User: The target is DNA primase, and the binder is a 78-residue minibinder.
Target sequence: MMNGEELLLKAHLLSRGFDADRLRVVLGAGVATFYLWGFDGKLRGYQHYRPHAEKNCKNPKDARYFTRTTRPCLWGLEYLPSSGVVFVTESIFKAVALMNCGFNAVSALGSNIPADLWQQMSLLPYEWVCAGDNDKAGLKFSKTFTRGFVSNDLDELCEEEITYLARKFTR
Starting design, the first incumbent: SLSQEEAAIEYAEILAEEFKEGELSREEVEEFLEGIFGPFRPYAEELRALIKKFAGGEITAEEFVERVKEIVEAYARS

Co-folded model of the target and the binder:
């Protein structure tokens, strides 16, 4: 049973392409909580999304995005097929934008993929393809991949634009 | 899909099982449960006390999940 604040947050997520009826999320008063799965198939972290909070806060737990993990994680591992091309984004909403267009995607939850996360990713039967941001951090992110693209505001592009960018990598 | 109360209970079940199996430290389970249960702020003091009892080994995983369900359901009915 959902109260008015949770309904508003659910509608906000949907406006950003995230369908809470199909993707797992916990909705609270002004805060959405996303599951983060480890490579061992177990719950290893969470991300809070507070759409109305500042990006930077004195207490990091109050920020628009706050991520806590205890092991290497990607958001979205649980939705992947057994093998194939998988796009890697810097945020959940960008991964979801690709998923809504029929592509496999995960989020690294930032622009830095540490070596232990890369090591875990390399053990899986996926080709990891960059879908990074077109800014300084995203260009650095893209250099850690063998191929892929960068874009401005991937999660705000229409389906045709996203498909145009992504489909040449799914061969 | 799950209601938000059902999703919160699912988180509690997963984390309680992982703690019971030794996959999480005391600090980790406390932090994750507090982070995930943020939506239940009106019951925060009772829920926080319950989390500490569970992480400290004072109650079982099954008792913890049952108590969480009671709190979540009482909040949803109010």
């Amino acid at each position: 049973m959902m109260n008015g604040e949770e309904l508003l947050l659910k509608a906000h997520l949907l406006s950003r392409g995230f369908d809470a009826d199909r993707l797992r999320v916990v909705l609270g008063a002004g805060v959405a909580t996303f599951y983060l799965w480890g490579f061992d198939g177990k719950l290893r972290g969470y991300q809070h999304y507070r759409p109305h909070a500042e990006k930077n806060c004195k207490n990091p737990k109050d920020a628009r995005y706050f991520t806590r993990t205890t092991r290497p994680c990607l958001w979205g591992l649980e939705y992947l097929p057994s093998s194939g091309v998988v796009f890697v984004t810097e945020s959940i909403f960008k991964a979801v934008a690709l998923m809504n267009c029929g592509f496999n995607a995960v989020s690294a939850l930032g622009s830095n993929i540490p070596a232990d996360l890369w090591q875990q990713m390399s053990l899986l039967p996926y080709e990891w393809v960059c879908a990074g941001d077109n800014d300084k951090a995203g260009l650095k992110f893209s250099k850690t991949f063998t191929r892929g693209f960068v874009s401005n505001d991937l999660d705000e592009l229409c389906e045709e634009e996203i498909t145009y960018l992504a489909r040449k990598f799914t061969r | 899909s799950l209601s938000q109360e059902e999703a919160a209970i699912e988180y509690a079940e997963i984390l309680a099982e992982e703690f019971k199996e030794g996959e999480l430290s005391r600090e980790e389970v406390e932090e994750f449960l507090e982070g995930i249960f943020g939506p239940f702020r009106p019951y925060a003091e009772e829920l926080r006390a319950l989390i500490k009892k569970f992480a400290g080994g004072e109650i079982t995983a099954e008792e913890f999940v049952e108590r969480v369900k009671e709190i979540v359901e009482a909040y949803a009915r109010s």
Nothing here has been measured in a laboratory; the structures and the effects on binding are all computed.
Evaluate the first candidate, L2V with E10D and E23D: better binder, worse binder, or equivalent? In the incumbent, the binder's L2 only grazes the target's R24, E10 forms a salt bridge with R24, and E23 forms salt bridges with the target's K42 and R44.

Advisor: Worse binder, by prediction, so the starting design stays the incumbent. The model does not settle on a pose, so the new contacts are unknown. Aspartate keeps the negative charge but is shorter than glutamate, which may leave positions 10 and 23 reaching less well for their basic partners. The three changes came together, so none can be singled out.

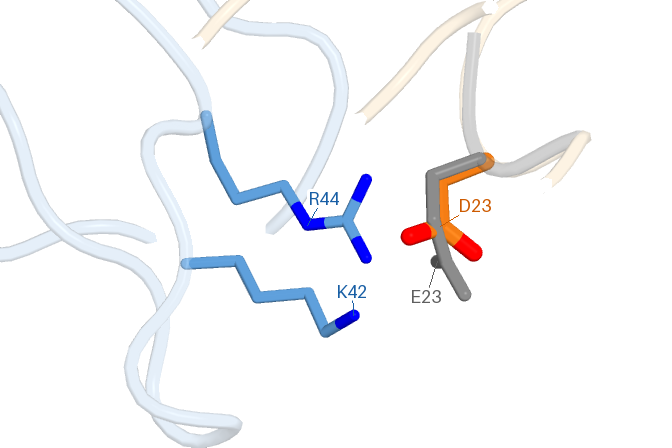
E23D laid onto the earlier design's pose, with the old side chain in gray, the new one in orange and the target's K42 and R44 in blue. Here and below, any dashes link polar atoms that lie close in one sampled model; some don't hold up in repeat predictions, and the text doesn't count them.

User: What does Y11E with E18K and I36M do to the strength of the complex? Y11 packs against the target's Y35 and L43. E18 lies against K42 and its side chain hydrogen-bonds to the backbone of L43. I36 has slight contact with V26.

Advisor: It is predicted to weaken it, and the incumbent is kept. Again there is no trustworthy placement for the new side chains. One likely problem is E18K, which sets a positive charge beside the target's own positive K42.

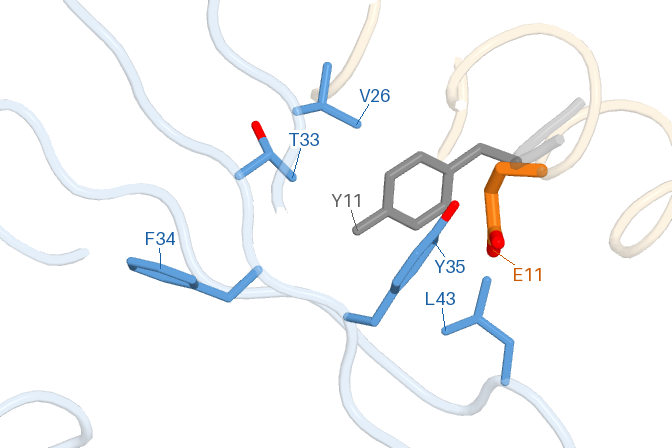
Y11E laid onto the earlier design's pose, near the target's V26, Y35 and L43.

User: Is binding lost with S1Q, Y11N and L15F? S1 packs on the target's D21 and hydrogen-bonds to its backbone, Y11 covers Y35 and L43, and L15 packs on L43.

Advisor: No, it's preserved in the prediction: about equal to the incumbent, which stays. Q1 now packs on the target's A20 and hydrogen-bonds to the backbone of V25. N11 keeps Y35, adding a hydrogen bond, but gives up L43. F15 has no lasting contact. Elsewhere, the binder's Q4 loses L27 and E23 loses its salt bridge with R44. N11 is polar but uncharged, which may be why Y35 still accepts it.

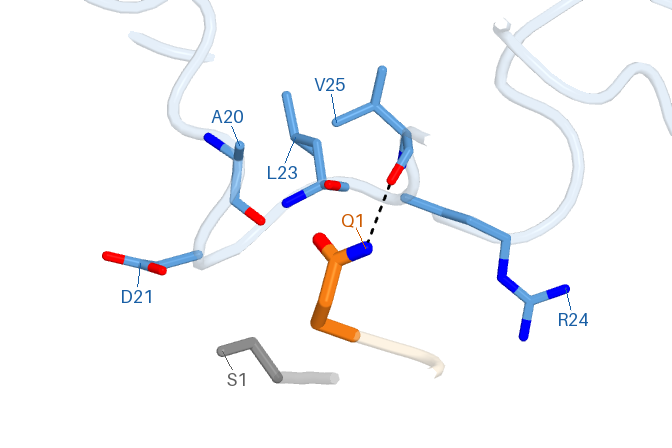
S1Q beside the target's A20, D21 and V25.

User: Comment on whether E5D with L15Y favours or disfavours binding to the target. E5 sits near the target's E6, a like charge, and L15 packs on L43.

Advisor: It is expected to do neither, and the incumbent stands. Neither D5 nor Y15 holds a steady contact. E23 trades its salt bridge with the target's K42 for one with R71, and the binder's L24 now packs on T70, while S1 loses its hydrogen bond to D21 and Q4 its packing on L27. E5D leaves the charge unchanged, so a small effect there would be unsurprising.

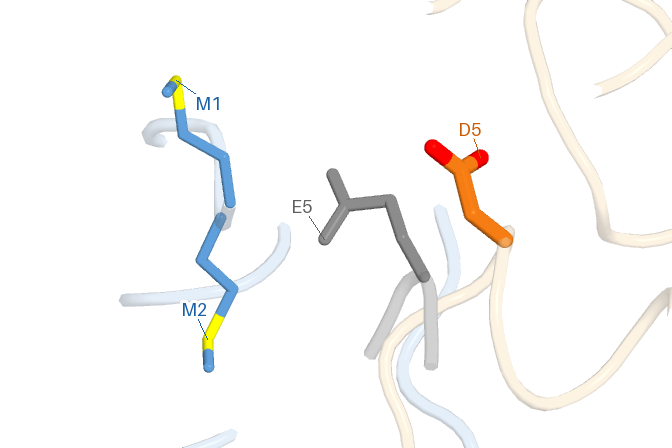
E5D near the target's M1 and M2.

User: So if I introduce E28R and E31H, does binding go down? E28 packs on the target's T70, while E31 packs on R68 and forms a salt bridge with it.

Advisor: Yes, it's predicted to drop, and neither change is carried forward. The model offers no reliable pose to read contacts from. E31H probably costs the negative charge that pairs with the target's R68, though E28R may contribute just as much.

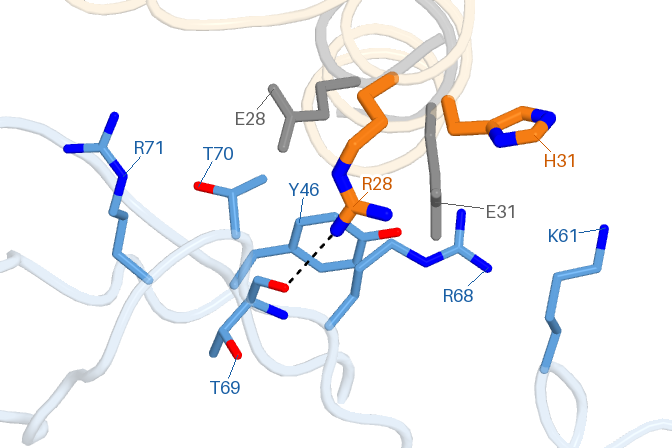
E28R and E31H near the target's R68 and T70.

User: Evaluate S1R with E5D: better binder, worse binder, or equivalent? S1 packs on the target's D21 and hydrogen-bonds to its backbone; E5 again sits near E6.

Advisor: Equivalent, as far as the predictions can tell, so the incumbent remains. Neither R1 nor D5 keeps a steady contact with the target. Losing what S1 had at D21 costs little here, which suggests that those contacts are not critical.

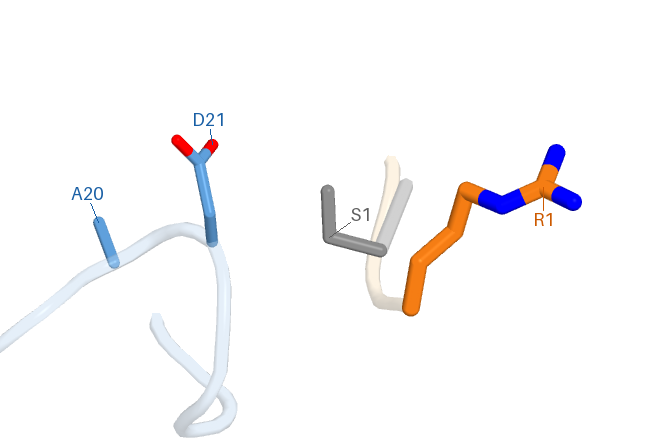
S1R near the target's A20 and D21.

User: What does S3Q with L24I and E31L do to the strength of the complex? S3 has no steady contact, L24 only brushes the target's R44, and E31 has its salt bridge and packing at R68.

Advisor: It weakens it greatly, according to the model, and the incumbent is retained. Where the new side chains would lie is unclear. The likeliest cost is at position 31, where an uncharged leucine cannot pair with the target's R68, but this is an inference from a triple change.

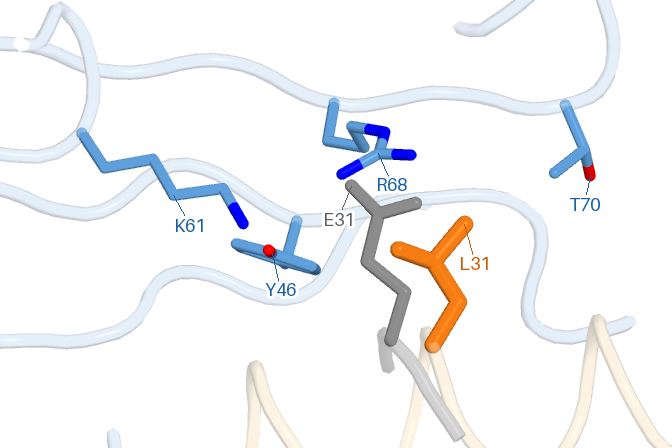
E31L near the target's Y46, K61, R68 and T70.

User: Is binding lost with E18R and F32H? E18 lies on the target's K42 and hydrogen-bonds to the backbone of L43. F32 packs into a cluster of R44, G45, Y46, R68 and T70.

Advisor: Yes, binding is predicted to decline, and the incumbent holds its place. No dependable contacts can be given for R18 or H32. As with E18K, E18R brings a positive charge up to the target's K42. Swapping F32 for the more polar histidine could also hurt, and the two effects cannot be separated.

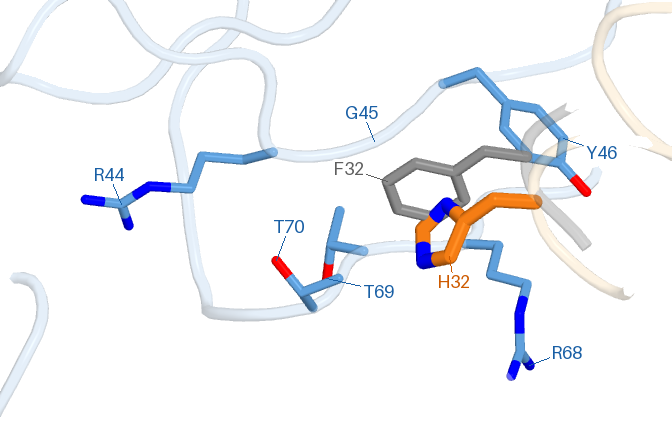
F32H among the target's R44, G45, Y46, R68 and T70.

User: Comment on whether E23Q, E28N and E31I together favour or disfavour binding to the target. E23 bridges to the target's K42 and R44, E28 packs on T70, and E31 pairs with R68.

Advisor: They are predicted to disfavour it, so none is kept. The computed pose is too uncertain to interpret. All three changes remove a negative charge from a binder surface that faces basic target residues, which is a plausible common cause.

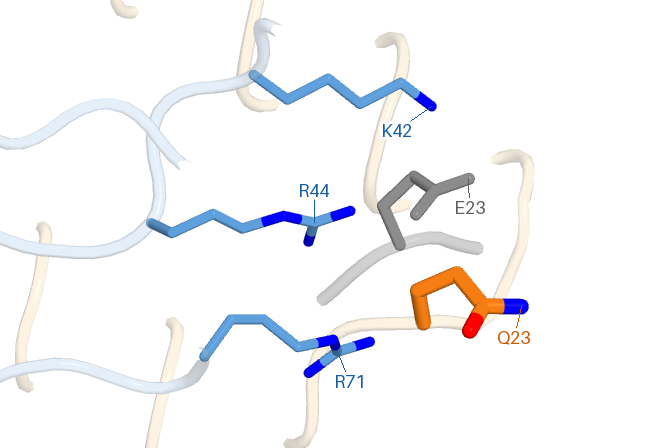
E23Q near the target's K42, R44 and R71.

User: So if I introduce E10V and E28R, does binding go down? E10 forms a salt bridge with the target's R24, and E28 packs on T70.

Advisor: Yes, it drops in the prediction, and the incumbent is unchanged. The new contacts cannot be assigned. Valine has no charge to offer the target's R24, which may explain part of the loss; E28R was also present in an earlier weaker candidate, but never alone.

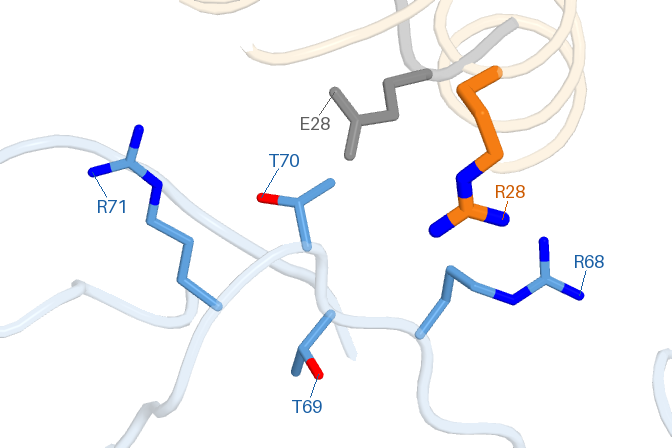
E28R near the target's R68, T70 and R71.

User: Evaluate E23Q with F32Y and I36S: better binder, worse binder, or equivalent? E23 has its salt bridges to the target's K42 and R44, F32 packs among R44, G45, Y46, R68 and T70, and I36 slightly touches V26.

Advisor: A far worse binder, by prediction; the incumbent stays. The model cannot place this one with confidence either. Glutamine is close to glutamate in size but lacks its charge, so the lost pairing with K42 and R44 is a reasonable suspect, alongside the added polarity at positions 32 and 36.

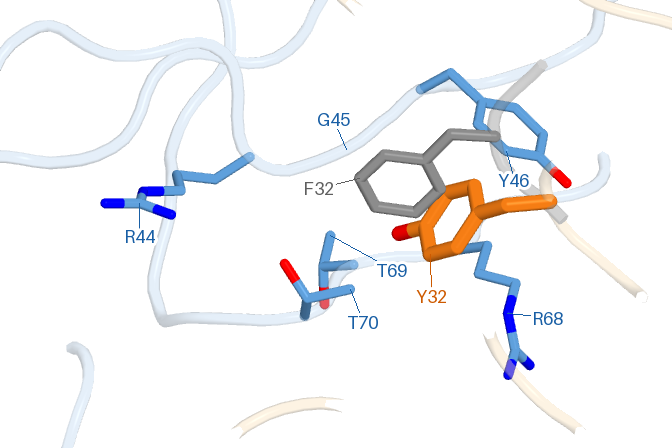
F32Y among the target's R44, G45, Y46, R68 and T70.

User: What does E18Q with G38A do to the strength of the complex? E18 packs on the target's K42 and hydrogen-bonds to the backbone of L43; G38 has no steady contact.

Advisor: It is predicted to strengthen it, so both changes are carried forward in a new incumbent. Q18 keeps the hydrogen bond to L43 but not the packing on K42, and A38 just grazes the target's H48. S1 shifts from D21 to A20, and the binder's A7 now packs on V26. Perhaps position 18 needs hydrogen-bonding ability more than charge, though G38A may deserve some or all of the credit.

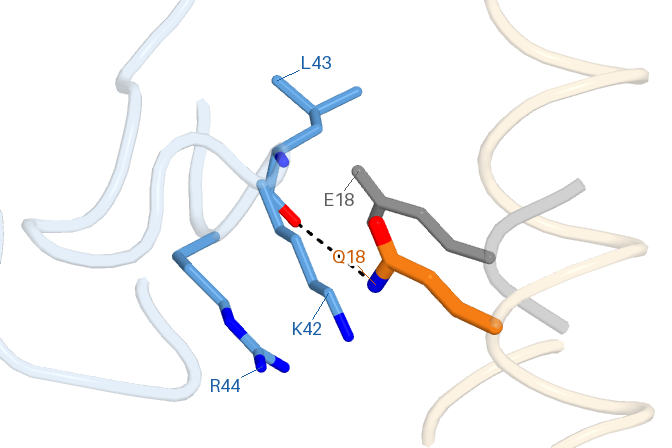
E18Q near the target's K42, L43 and R44.

User: Is binding lost with E5M and A7L, added to that new incumbent? There, E5 has no steady contact and A7 packs on the target's V26.

Advisor: No, it's gained, and by a large predicted margin. E5M and A7L join E18Q and G38A in the incumbent. M5 has no steady contact, while L7 still packs on V26. S1 leaves A20 and instead hydrogen-bonds to the target's M1 and E6, and E10 loses its salt bridge with R24. The larger, greasy leucine probably suits V26 better than alanine, but the share due to E5M is unknown.

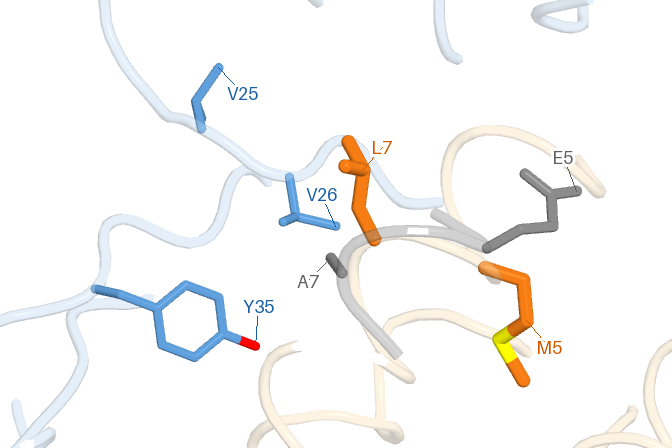
E5M and A7L near the target's V25, V26 and Y35.

User: Comment on whether Q4P with I14M favours or disfavours binding to the target. Q4 now packs on the target's E6 and L27 and hydrogen-bonds to the backbone of L27; I14 packs on L43.

Advisor: It is predicted to disfavour it strongly, and the incumbent stays. P4 packs on M2 and L27 without the hydrogen bond, and M14 moves from L43 to W37. S1 loses its hydrogen bonds to M1 and E6. There are gains too: L7 reaches the target's R24, A8 packs on V26, and E10 regains its salt bridge with R24. Methionine's different shape may serve L43 poorly, but the contacts alone don't account for so large a fall.

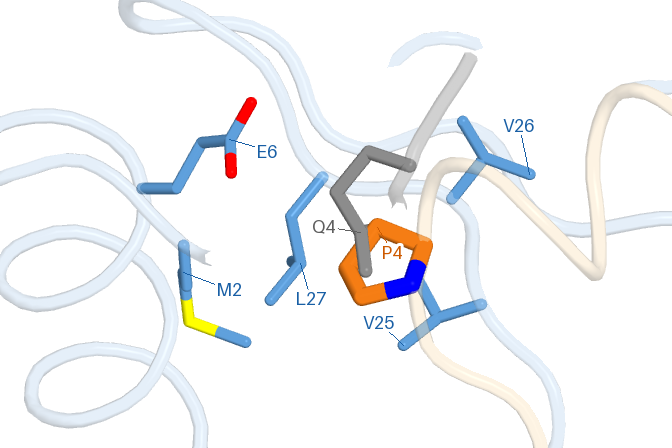
Q4P near the target's M2, E6, V26 and L27.

User: So if I introduce I14M with L33F, does binding go down? I14 packs on the target's L43, and L33 has no steady contact.

Advisor: Yes, it drops far below the incumbent in the prediction, and neither change is kept. M14 again swaps L43 for W37, and F33 makes no steady contact. Q4 gains V26, L7 gains R24 and Y11 gains W37, while S1 again loses M1 and E6. I14M is common to both of these weak candidates, so it draws suspicion, though it was never tried alone.

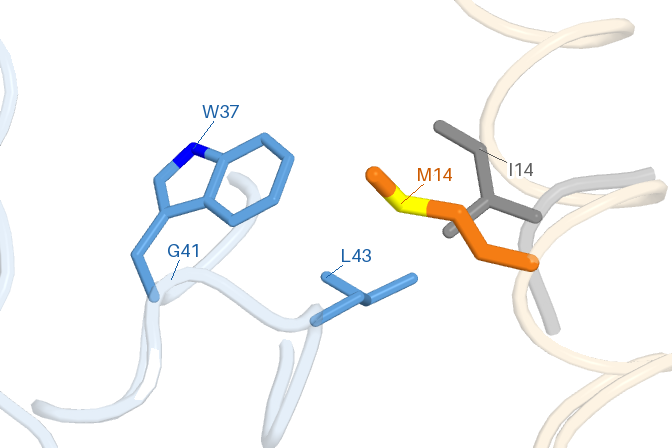
I14M near the target's W37 and L43.

User: Evaluate Q4P with M5A and L7A: better binder, worse binder, or equivalent? Q4 contacts the target's E6 and L27, M5 has no steady contact, and L7 packs on V26.

Advisor: A far worse binder, by prediction, so the incumbent is untouched. P4 keeps only L27, A5 touches nothing steadily, and A7 has just faint contact with V25 and V26. E10 recovers its salt bridge with R24, but S1 loses M1 and E6. Shrinking L7 back to alanine probably sacrifices greasy surface against V26, in line with the gain seen when A7L came in.

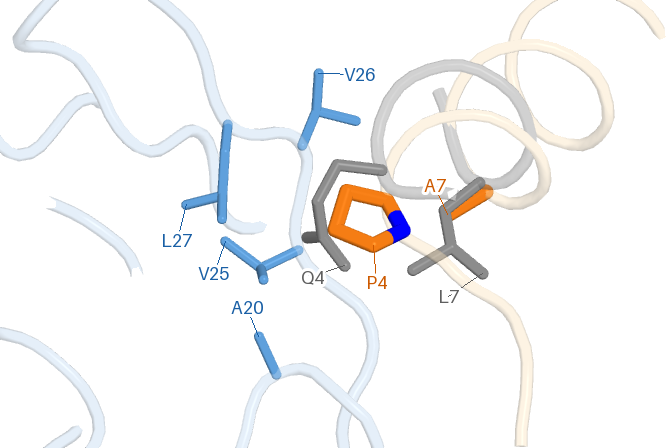
Q4P and L7A, with the old binder laid onto the new pose, near the target's V25, V26 and L27.

User: What does Y11I with I36L do to the strength of the complex? Y11 packs on the target's V26, Y35 and L43, and I36 packs on Y35.

Advisor: It is predicted to weaken it severely, and the incumbent remains. I11 keeps only Y35, while L36 covers Y35 and Y46. Q18 gains K42, and S1 loses M1 and E6. Isoleucine lacks tyrosine's aromatic ring, yet Y11N came out about even earlier, so the lost ring alone is not a safe explanation.

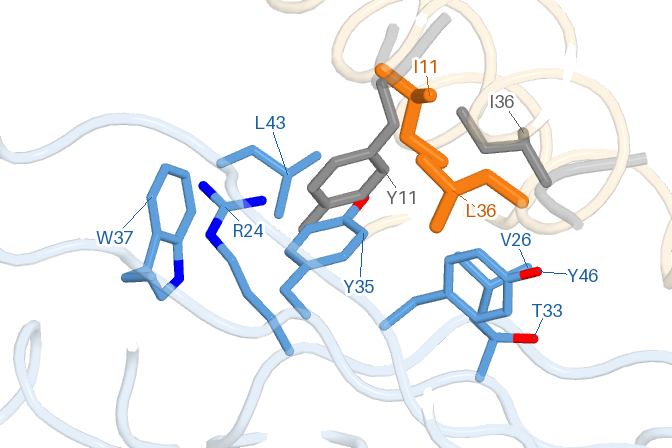
Y11I and I36L near the target's V26, Y35, L43 and Y46.

User: Is binding lost with Q4P, L33F and F37A? Q4 packs on the target's E6 and L27 and hydrogen-bonds to the backbone of L27; L33 and F37 have no steady contact.

Advisor: No, it's gained in the prediction, and all three changes enter the incumbent. P4 packs on L27 alone, F33 lightly touches Y35, and A37 contacts nothing steadily. L7 gains R24, L15 gains Y35 and Q18 gains K42. S1 loses M1 and E6, just as in the weaker candidates, so that loss cannot be what sank them. The extra greasy contact between L15 and Y35 may help, but the contacts don't settle which change matters.

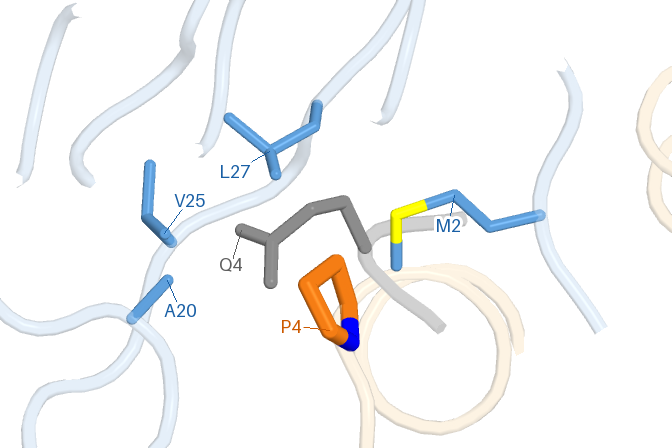
Q4P, with the old binder laid onto the new pose, near the target's M2 and L27.

User: Which design is the overall best, and what does this target want from a binder?

Advisor: The overall best is that last incumbent, predicted to be far better than the start. It carries Q4P, E5M, A7L, E18Q, L33F, F37A and G38A.
Final design: SLSPMELAIEYAEILAEQFKEGELSREEVEEFFEGIAAPFRPYAEELRALIKKFAGGEITAEEFVERVKEIVEAYARS

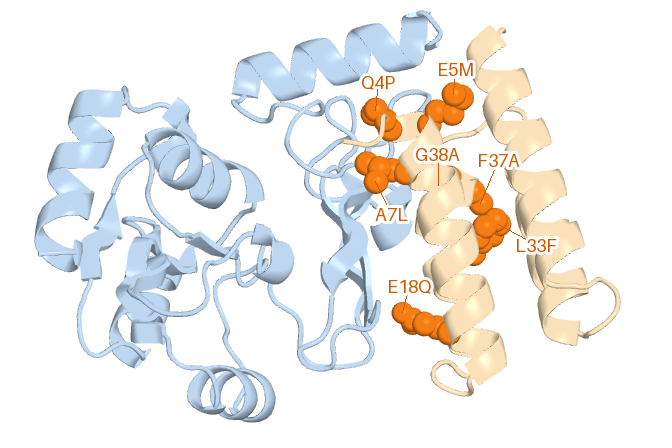
The whole final complex, with the target in pale blue, the binder in pale orange and the side chains that differ from the start as orange spheres.

The predictions favor a greasy face on the binder's first helix: L7, A8, Y11, I14 and L15 against the target's V26, Y35 and L43. Leucine looks better than alanine at position 7, and I14M is best avoided. Position 15 tolerated aromatic replacements, and position 11 gave mixed results.

They also favor acidic side chains facing the target's basic residues: E23 toward K42 and R44, and E31 toward K61 and R68. Every replacement tried at 23, 28 or 31 sat in a weaker candidate, including the shorter E23D. E10 follows the same pattern opposite R24, although one improvement came while that salt bridge was absent.

At position 18, a neutral glutamine appears in the better designs, while lysine and arginine, next to K42, appear only in weaker ones. F32 should probably stay phenylalanine, packed among R44, G45, Y46 and T70, since histidine and tyrosine both came with losses. Q4P is favored only in the company of L33F and F37A; its other two combinations fell far behind. Most of these changes were tried in groups, so these are leanings to test one at a time.